The target was an ankyrin repeat protein from Pycnococcus provasolii.

Target sequence: MPSPRDAAAARRTNKPSFFEVVDAARADDLPAFRQLLHEYFPDIDDDKTLMRACVEEDRGAGCALHFACDTAARRVVGYILDHAPQSAFNQKARRGGETPLHRVARMCHVGRKCGDDDDEDVVTTKYPYLSLYQELLRRGADPDTLDDQKRRPVDVVVNKGFGWSMGDVRRRVEQLQEEGKVVKK

Starting minibinder sequence: MSKTREERRAELIAQIQQLLDAIKDAQKTLSYMLRHDDDDDEYWVAMSTLSRLKAEVQALLNKA

Predicted complex (target, then binder):
């Protein structure tokens, strides 16, 4: 029988690091994310069990969902939300206490170049973080969860984007939150 | 002749591109560290911060 040290080394030569799993998530590479996650947890075949294990793997700044939110990795976020337990939607990162909504809120001012800014549908696709914020709310994320500095997600919104006034991004986030409350009722 | 408005704008865009390249280089170093030691909370926090900063700087370049 191999020594415990040799057995541990053998497992590491065939197993990705969790960073490689998260790196695929940050890149919004869903096929790679799924493959690497199965390789990281080779004894888990069920997507729901796998995703529970995935979101419990906190690396200080959060689990894979937090890191996917940092890059607006929409496909990976959707997959995680489809299979993870509901509690993951409000999971607080170990360092700083940020939820997925906090991570997205910090970036809602960030847009990508696209067509005419006056089109309401274009605004949704032009601002991927704002669109992701709306999706998280639709899925049941709680906009009133406080981070370790006692801030709600809306309180971390940045109002310094090109093409946005200082008040418009926060106001838009607040509007999305009110729309989410009406739908829930 | 002094620099034109367009020449100054081009210089700012080049400086922003240099910043983006520096962020990518820092991420390469952190990726190497995390690939070999993926339970250091400070490296993960730094990676999260750089990911957000990279997205913001890229968006700034795209608006220019």
């Amino acid at each position: 029988m191999p020594s415990p040290r040799d057995a541990a080394a053998a497992r590491r030569t065939n197993k990705p690091s969790f960073f490689e799993v998260v790196d695929a998530a940050r890149a919004d590479d869903l096929p790679a994310f799924r493959q690497l996650l199965h390789e990281y947890f080779p004894d888990i075949d069920d997507d729901k069990t796998l995703m529970r294990a995935c979101v419990e793997e906190d690396r200080g700044a959060g689990c894979a969902l937090h890191f996917a939110c940092d890059t607006a990795a929409r496909r990976v976020v959707g997959y995680i939300l489809d299979h993870a337990p509901q509690s993951a939607f409000n999971q607080k990162a170990r360092r700083g206490g940020e939820t997925p909504l906090h991570r997205v809120a910090r970036m809602c001012h960030v847009g990508r170049k696209c067509g005419d800014d006056d089109d309401e549908d274009v605004v949704t696709t032009k601002y991927p973080y704002l669109s992701l914020y709306q999706e998280l709310l639709r899925r049941g994320a709680d906009p009133d969860t406080l981070d370790d500095q006692k801030r709600r997600p809306v309180d971390v919104v940045v109002n310094k984007g090109f093409g946005w006034s200082m008040g418009d991004v926060r106001r838009r986030v607040e509007q999305l939150q009110e729309e989410g409350k009406v739908v829930k009722k | 002749m002094s620099k034109t408005r367009e020449e100054r704008r081009a210089e700012l865009i080049a400086q922003i591109q240099q910043l983006l390249d520096a962020i990518k280089d820092a991420q390469k170093t952190l990726s190497y560290m995390l690939r070999h030691d993926d339970d250091d909370d400070e490296y993960w926090v730094a990676m999260s911060t750089l990911s957000r900063l990279k997205a913001e700087v890229q968006a700034l370049l795209n608006k220019a």

All structures and binding outcomes described here were computed, not measured.

## Mutant 1

Asp38Leu, Glu42Asp, Arg52His and Leu60Glu were made together in the binder. Loop residue Asp38 had hydrogen-bonded to target Phe18 and Arg59. On helix 2, Glu42 and Arg52 had formed salt bridges with target Arg95 and Asp70, respectively, and Leu60 had grazed target Phe162. The mutant ranked far worse than the starting design. It could not be placed reliably on the target, and no single mutation could be blamed.

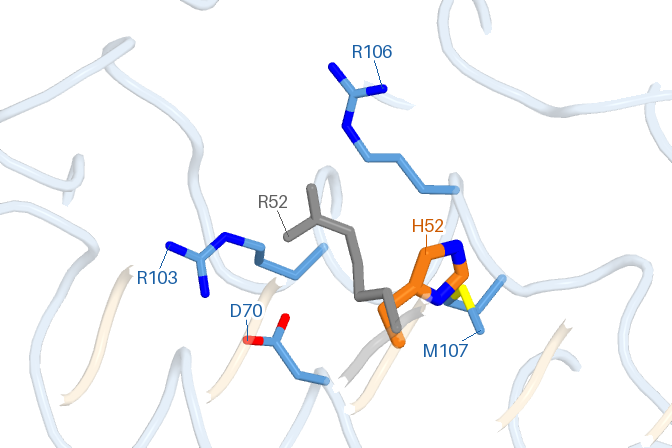
Arg52His overlaid on the earlier pose, with the old side chain gray, the new one orange and target Asp70, Arg103, Arg106 and Met107 blue. In every panel, a dashed line is a polar contact in that particular model; the text counts only contacts that most of the models share.

## Mutant 2

Ala59Leu enlarged a helix 2 residue that had lightly touched target Val110 and Gly111. Computed binding went down sharply. No dependable complex emerged, possibly because leucine was too bulky to sit beside this target loop.

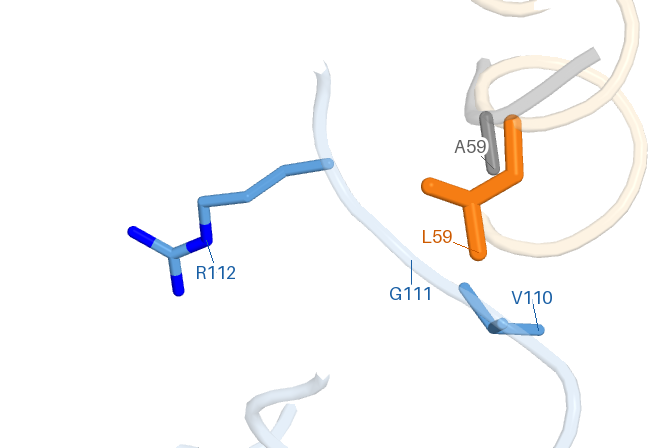
Ala59Leu overlaid on the earlier pose, beside target Val110, Gly111 and Arg112.

## Mutant 3

Asp38Trp replaced the binder's loop aspartate, which had hydrogen-bonded to the backbone of target Phe18 and, through its own backbone, to target Arg59. The mutant was predicted to bind far more weakly. Its placement was uncertain, but the result suggested that a large aromatic ring could not stand in for a short acidic group here.

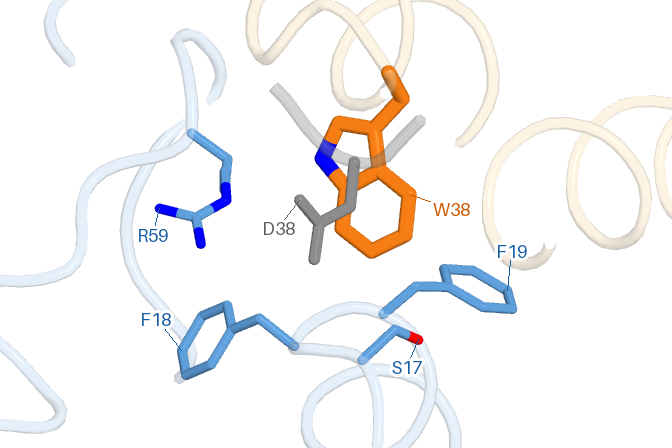
Asp38Trp overlaid on the earlier pose, near target Phe18, Phe19 and Arg59.

## Mutant 4

This mutant combined Leu34Lys on helix 1 with Leu60Tyr, Asn62Ser and Lys63His on helix 2. Binder Leu34 had rested against target Phe19, while the other three had skimmed target Phe162, Lys113 and Gly163, respectively. It ranked far worse, and its contacts could not be assigned. A charge beside the Phe19 ring may have been costly, although that mutation was not tested alone.

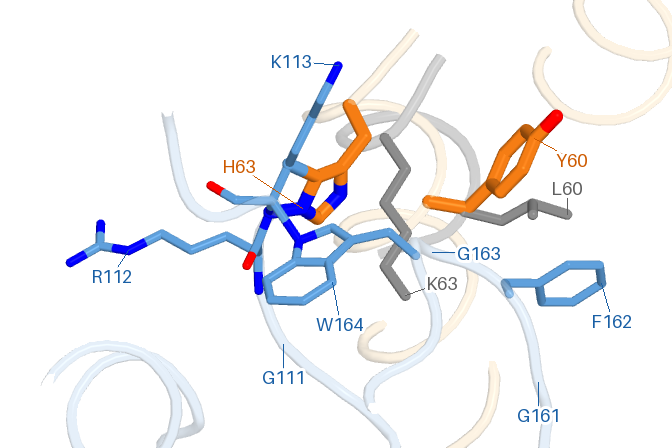
Lys63His and Leu60Tyr near target Gly111, Lys113, Phe162 and Gly163.

## Mutant 5

Asp38Ala and Glu42Asn removed two acidic groups from the binder, one bonded to the backbone of target Phe18 and the other paired with target Arg95. Computed binding fell steeply. No reliable binding mode was found, perhaps because less negative charge faced this arginine-rich part of the target.

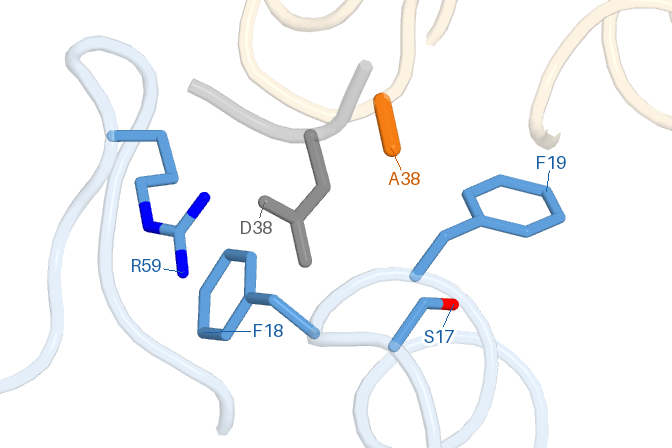
Asp38Ala with target Ser17, Phe18, Phe19 and Arg59.

## Mutant 6

Trp44Tyr altered the helix 2 residue nestled among target Phe18, Phe19, Val22, Arg59 and Phe67. The mutant ranked about the same, so the starting design remained the running best. Tyrosine kept all these partners except Val22 and added a hydrogen bond to the Phe19 backbone, while binder Asp41 lost contact with target Gly60. The new bond may have offset the reduced packing.

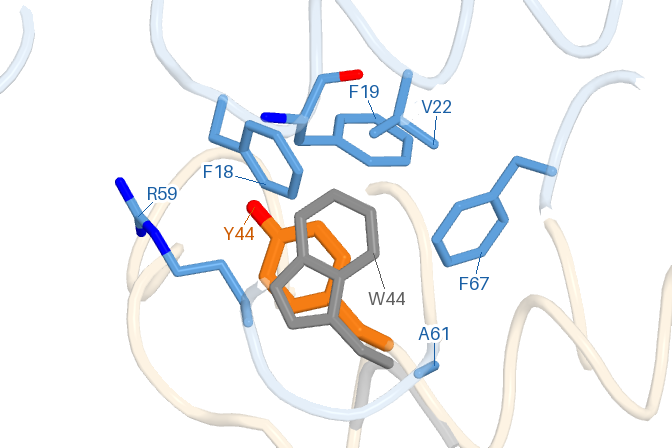
Trp44Tyr among target Phe18, Phe19, Val22, Arg59 and Phe67.

## Mutant 7

Asp38Tyr, Arg52Glu, Ala59Gly and Lys63Ala were introduced together. Binder Asp38 had bonded to target Phe18 and Arg59, and binder Arg52 had paired with target Asp70. The other two had only brushed target loops. Predicted binding was far weaker, with no trustworthy arrangement of the chains. Repulsion between the new glutamate and Asp70 was one plausible cause, and loss of the loop aspartate another.

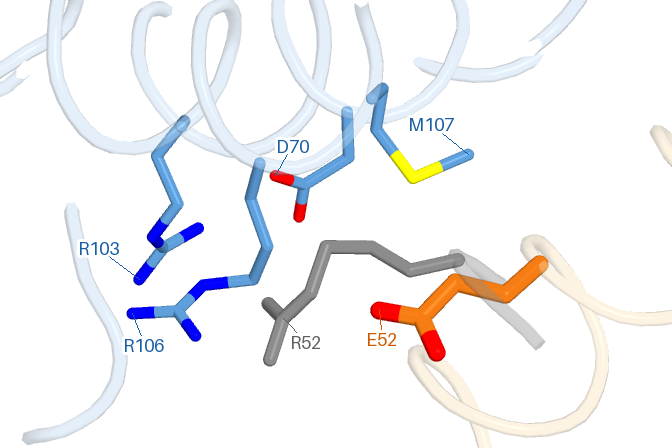
Arg52Glu with target Asp70, Arg103, Arg106 and Met107.

## Mutant 8

Glu42Arg reversed a binder charge that had paired with target Arg95, and Ala59Ser added a hydroxyl near target Val110 and Gly111. The mutant ranked better and became the running best.

Binder Ser59 hydrogen-bonded to the Gly111 backbone, whereas Arg42 hardly reached target Arg95. Elsewhere in the binder, Asp41 switched its salt bridge from target Arg94 to Arg95, Asp38 gained one with target Arg59, and Val45 lost contact with target Ala61. The serine bond or the rearranged charge pairs could have accounted for the gain.

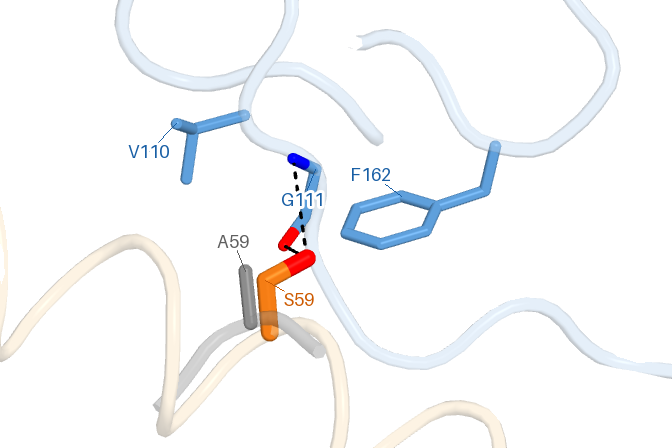
Ala59Ser beside target Val110, Gly111 and Phe162.

## Mutant 9

Ala55Val changed a helix 2 residue that had scarcely reached target Met107, Val110 and Tyr129. Computed binding went up, and the mutation was carried forward. Valine settled against Met107 and Tyr129, its two additional methyl groups probably filling hydrophobic space that alanine had left open.

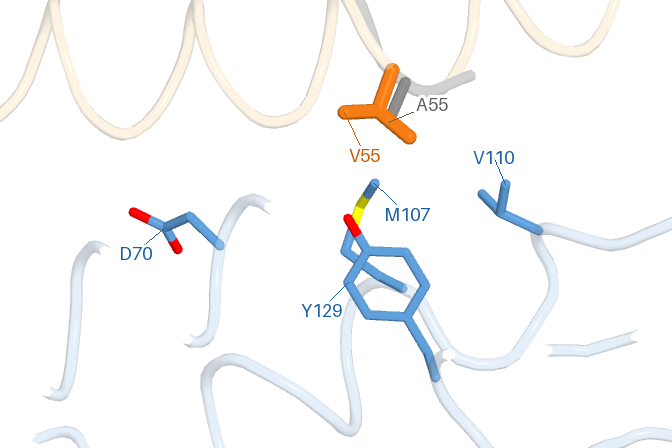
Ala55Val with target Met107, Val110 and Tyr129.

## Mutant 10

The binder received Ser31Asn, Trp44Phe, Ser51Ala and Val55Ile. In that order, the old residues had contacted the target at Phe19, at the patch containing Val22 and Phe67, at Arg26, and at Met107 and Tyr129. The mutant ranked far worse than the running best.

In the binder, Asn31 kept its partner, but Phe44 lost target Val22, Ala51 could not hydrogen-bond to target Arg26, and Ile55 traded target Tyr129 for Thr71 and Val110. Binder Ser48 also lost its bond to target Arg103. Several modest losses may have added up, despite some contacts gained elsewhere.

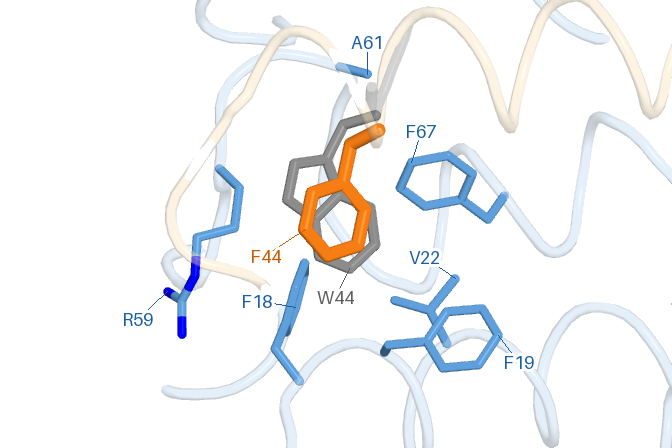
Trp44Phe among target Phe18, Phe19, Val22 and Phe67.

## Mutant 11

Gln27Met on helix 1 accompanied Arg42Asp, Glu56Gln and Lys63Asn on helix 2. Binder Glu56 had lain against target Met107 and hydrogen-bonded to target His109. The other three had made only glancing contact with target Arg26, Arg95 and Gly111, respectively. This mutant was predicted to bind more tightly, and all four mutations entered the running best.

Binder Asn63 formed hydrogen bonds with the backbone of target Gly111 and Lys113. Binder Asp42 restored the salt bridge to target Arg95, and its neighbour Asp41 returned to target Arg94. Binder Met27 and Gln56 kept their predecessors' contacts. The loop bonds and restored charge pair were the likeliest contributors, though neither was isolated.

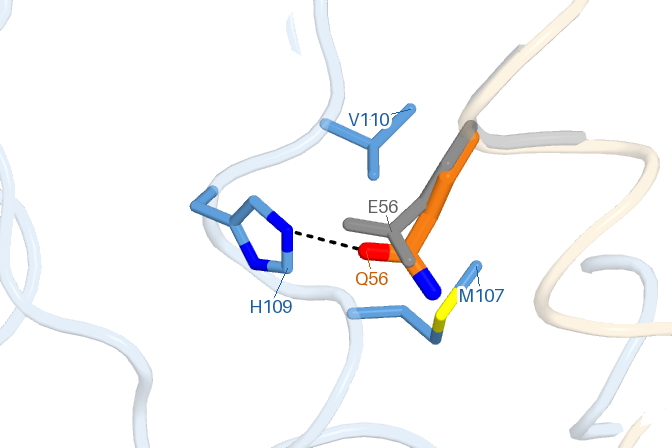
Glu56Gln beside target Met107, His109 and Val110.

## Mutant 12

Ser48Asn and Asn63Asp changed two hydrogen-bonding residues of the binder. The serine had bonded to target Asp70 and Arg103, and the asparagine to target Gly111 and Lys113. Computed binding went down.

Binder Asn48 kept the bond to Asp70 but not to Arg103, and binder Asp63 merely skimmed the loop, perhaps because aspartate lacks the amide's hydrogen-bond donor. The links from binder Ser51 to target Arg26 and from binder Arg52 to target Asp70 also lost their hydrogen bond and salt bridge, respectively, suggesting a disturbed polar network.

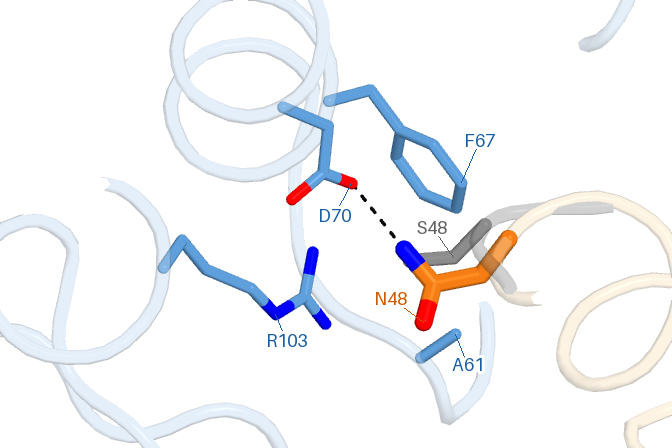
Ser48Asn with target Ala61, Phe67, Asp70 and Arg103.

## Mutant 13

Ser31Thr, Arg52Gln, Val55Tyr and Gln56Ser were combined. The old residues had met the target at Phe19, at Asp70 and Met107, at Met107 and Tyr129, and at Met107 and His109, respectively. The combination ranked far worse.

Binder Gln52 held target Asp70 by a hydrogen bond in place of a salt bridge. Binder Tyr55 left its former partners for target Thr71, and binder Ser56 retained only His109. Weaker charge pairing and poorer packing around Met107 probably outweighed the contacts gained elsewhere.

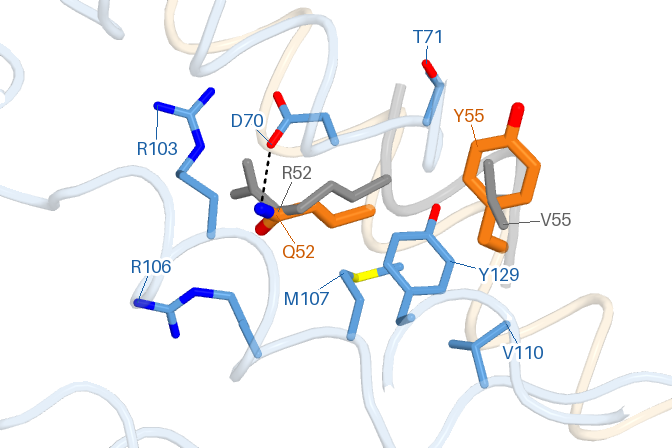
Arg52Gln and Val55Tyr with target Asp70, Thr71, Met107 and Tyr129.

## Mutant 14

Arg35Lys altered a helix 1 residue that had leaned on target Phe19 and formed a salt bridge with target Glu20. Predicted binding was essentially unchanged, and the mutation was not kept. Lysine lost the bridge and only grazed target Ser17 and Phe19, which implied that the arginine's contacts contributed little.

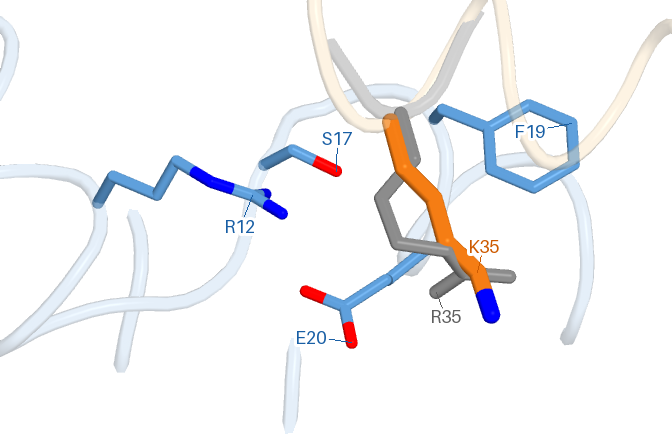
Arg35Lys near target Ser17, Phe19 and Glu20.

## Mutant 15

This mutant carried Asp42Ser, Arg52Trp, Val55Met and Ser59Ala. The first two positions had formed salt bridges with target Arg95 and Asp70, the third had contacted target Met107 and Tyr129, and the fourth had bonded to target Gly111. It was predicted to bind far more weakly.

Both bridges, the Tyr129 contact and the serine's hydrogen bond disappeared. A bond from binder Trp52 to the backbone of target Arg106, along with new salt bridges elsewhere, apparently did not compensate.

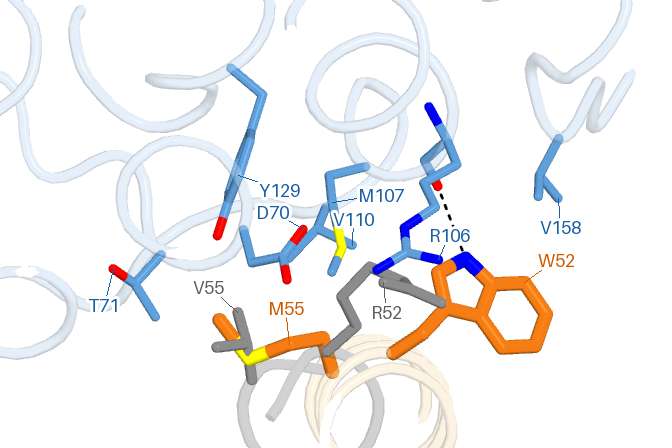
Arg52Trp and Val55Met with target Asp70, Arg106, Met107 and Tyr129.

## Mutant 16

Ser31Ala removed a hydroxyl from a helix 1 residue lying against target Phe19. The ranking hardly moved, and the running best was retained. Alanine made the same contact, and binder Leu60 came to rest on target Phe162. The hydroxyl therefore appeared dispensable.

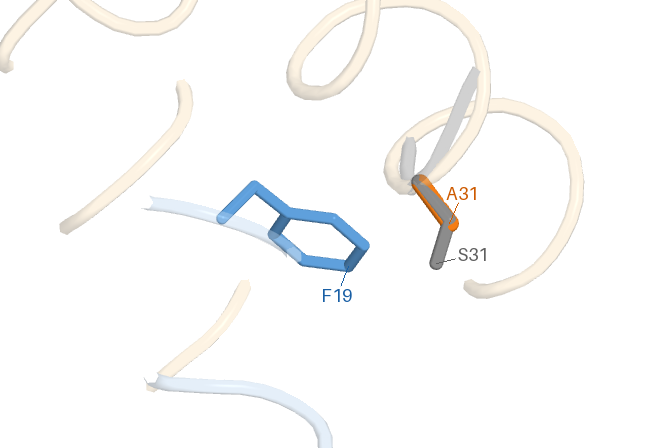
Ser31Ala beside target Phe19.

## Mutant 17

Ile16Leu changed a helix 1 residue with no persistent target contact, and Met47Tyr changed a helix 2 residue resting on target Phe19 and Arg26. Computed binding stayed about level, and neither mutation was carried forward. Binder Tyr47 kept both partners and hydrogen-bonded to Arg26, but binder Lys54 now lay close to that same arginine. Repulsion between them may have cancelled the gains.

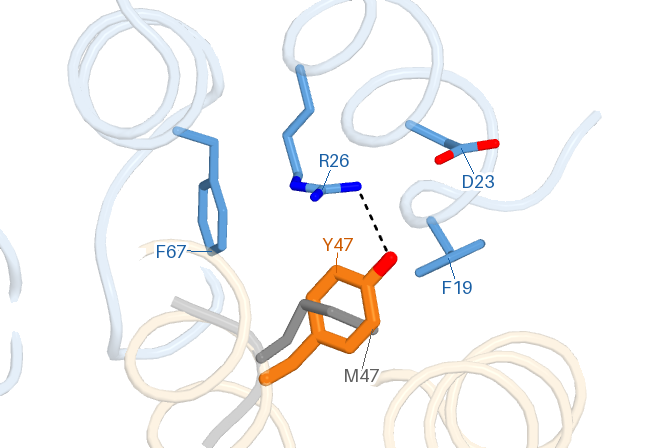
Met47Tyr with target Phe19, Asp23, Arg26 and Phe67.

## Mutant 18

Trp44Asp and Arg52Leu replaced the binder's aromatic contact with target Phe19, Val22, Arg59 and Phe67 and its salt bridge to target Asp70. The mutant ranked far worse, and no credible complex was obtained. Placing a charge in a hydrophobic patch while depriving Asp70 of its positive partner probably undermined both sites.

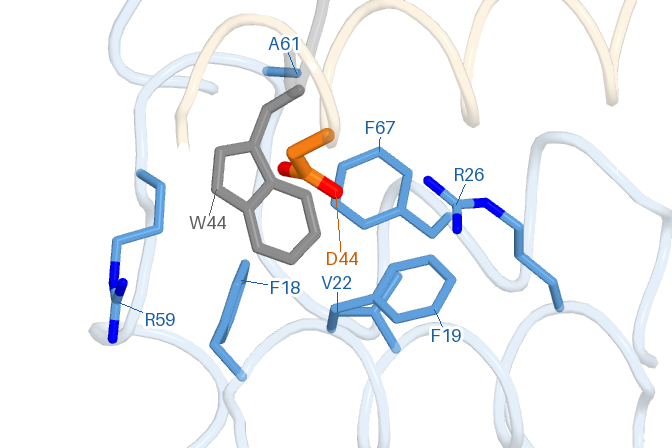
Trp44Asp among target Phe19, Val22, Arg59 and Phe67.

## Final design

Mutant 11 was the best design overall and ranked far better than the start, with a confidently predicted interface. Its net mutations were Gln27Met, Glu42Asp, Ala55Val, Glu56Gln, Ala59Ser and Lys63Asn.

Final sequence: MSKTREERRAELIAQIQQLLDAIKDAMKTLSYMLRHDDDDDDYWVAMSTLSRLKVQVQSLLNNA

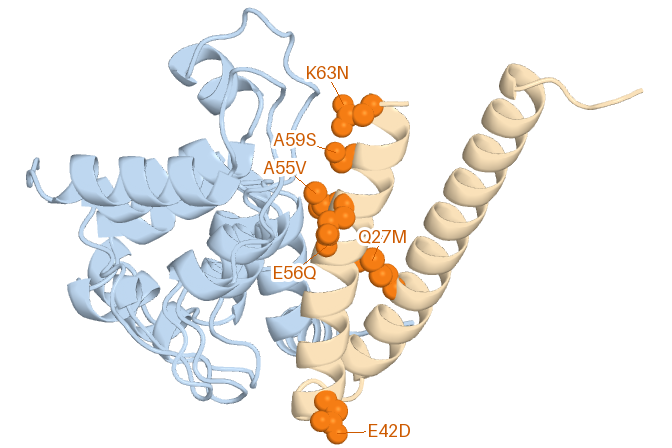
The final complex, with the target pale blue, the binder pale orange and side chains that differ from the start as orange spheres.

## What the predictions favored

The predictions favored an interface carried mainly by binder helix 2. A large aromatic at position 44, tryptophan or tyrosine, suited the patch around target Phe19 and Phe67, with binder Leu34 and Met47 also covering Phe19. Valine at 55 suited target Met107 and Tyr129 and was the only improvement traced to a single mutation.

Among polar residues, the best design had aspartate at 38 beside target Arg59, acids at 41 and 42 facing target Arg94 and Arg95, and serine at 48 with arginine at 52 around target Asp70. The acid at 42 was not essential, since a mutant with arginine there also ranked better. Glutamine at 56, serine at 59 and asparagine at 63 offered neutral hydrogen-bonding groups to the target loop from His109 to Lys113. Binder positions 31, 35 and 47 tolerated alanine, lysine and tyrosine, respectively.

The predictions argued most directly against tryptophan at 38 and leucine at 59, each very damaging alone. Other replacements of binder Asp38, every replacement tried for binder Arg52, side chains larger than valine at 55, lysine at 34 and aspartate at 44 or 63 also appeared best avoided, although these were seen only in combination with other mutations.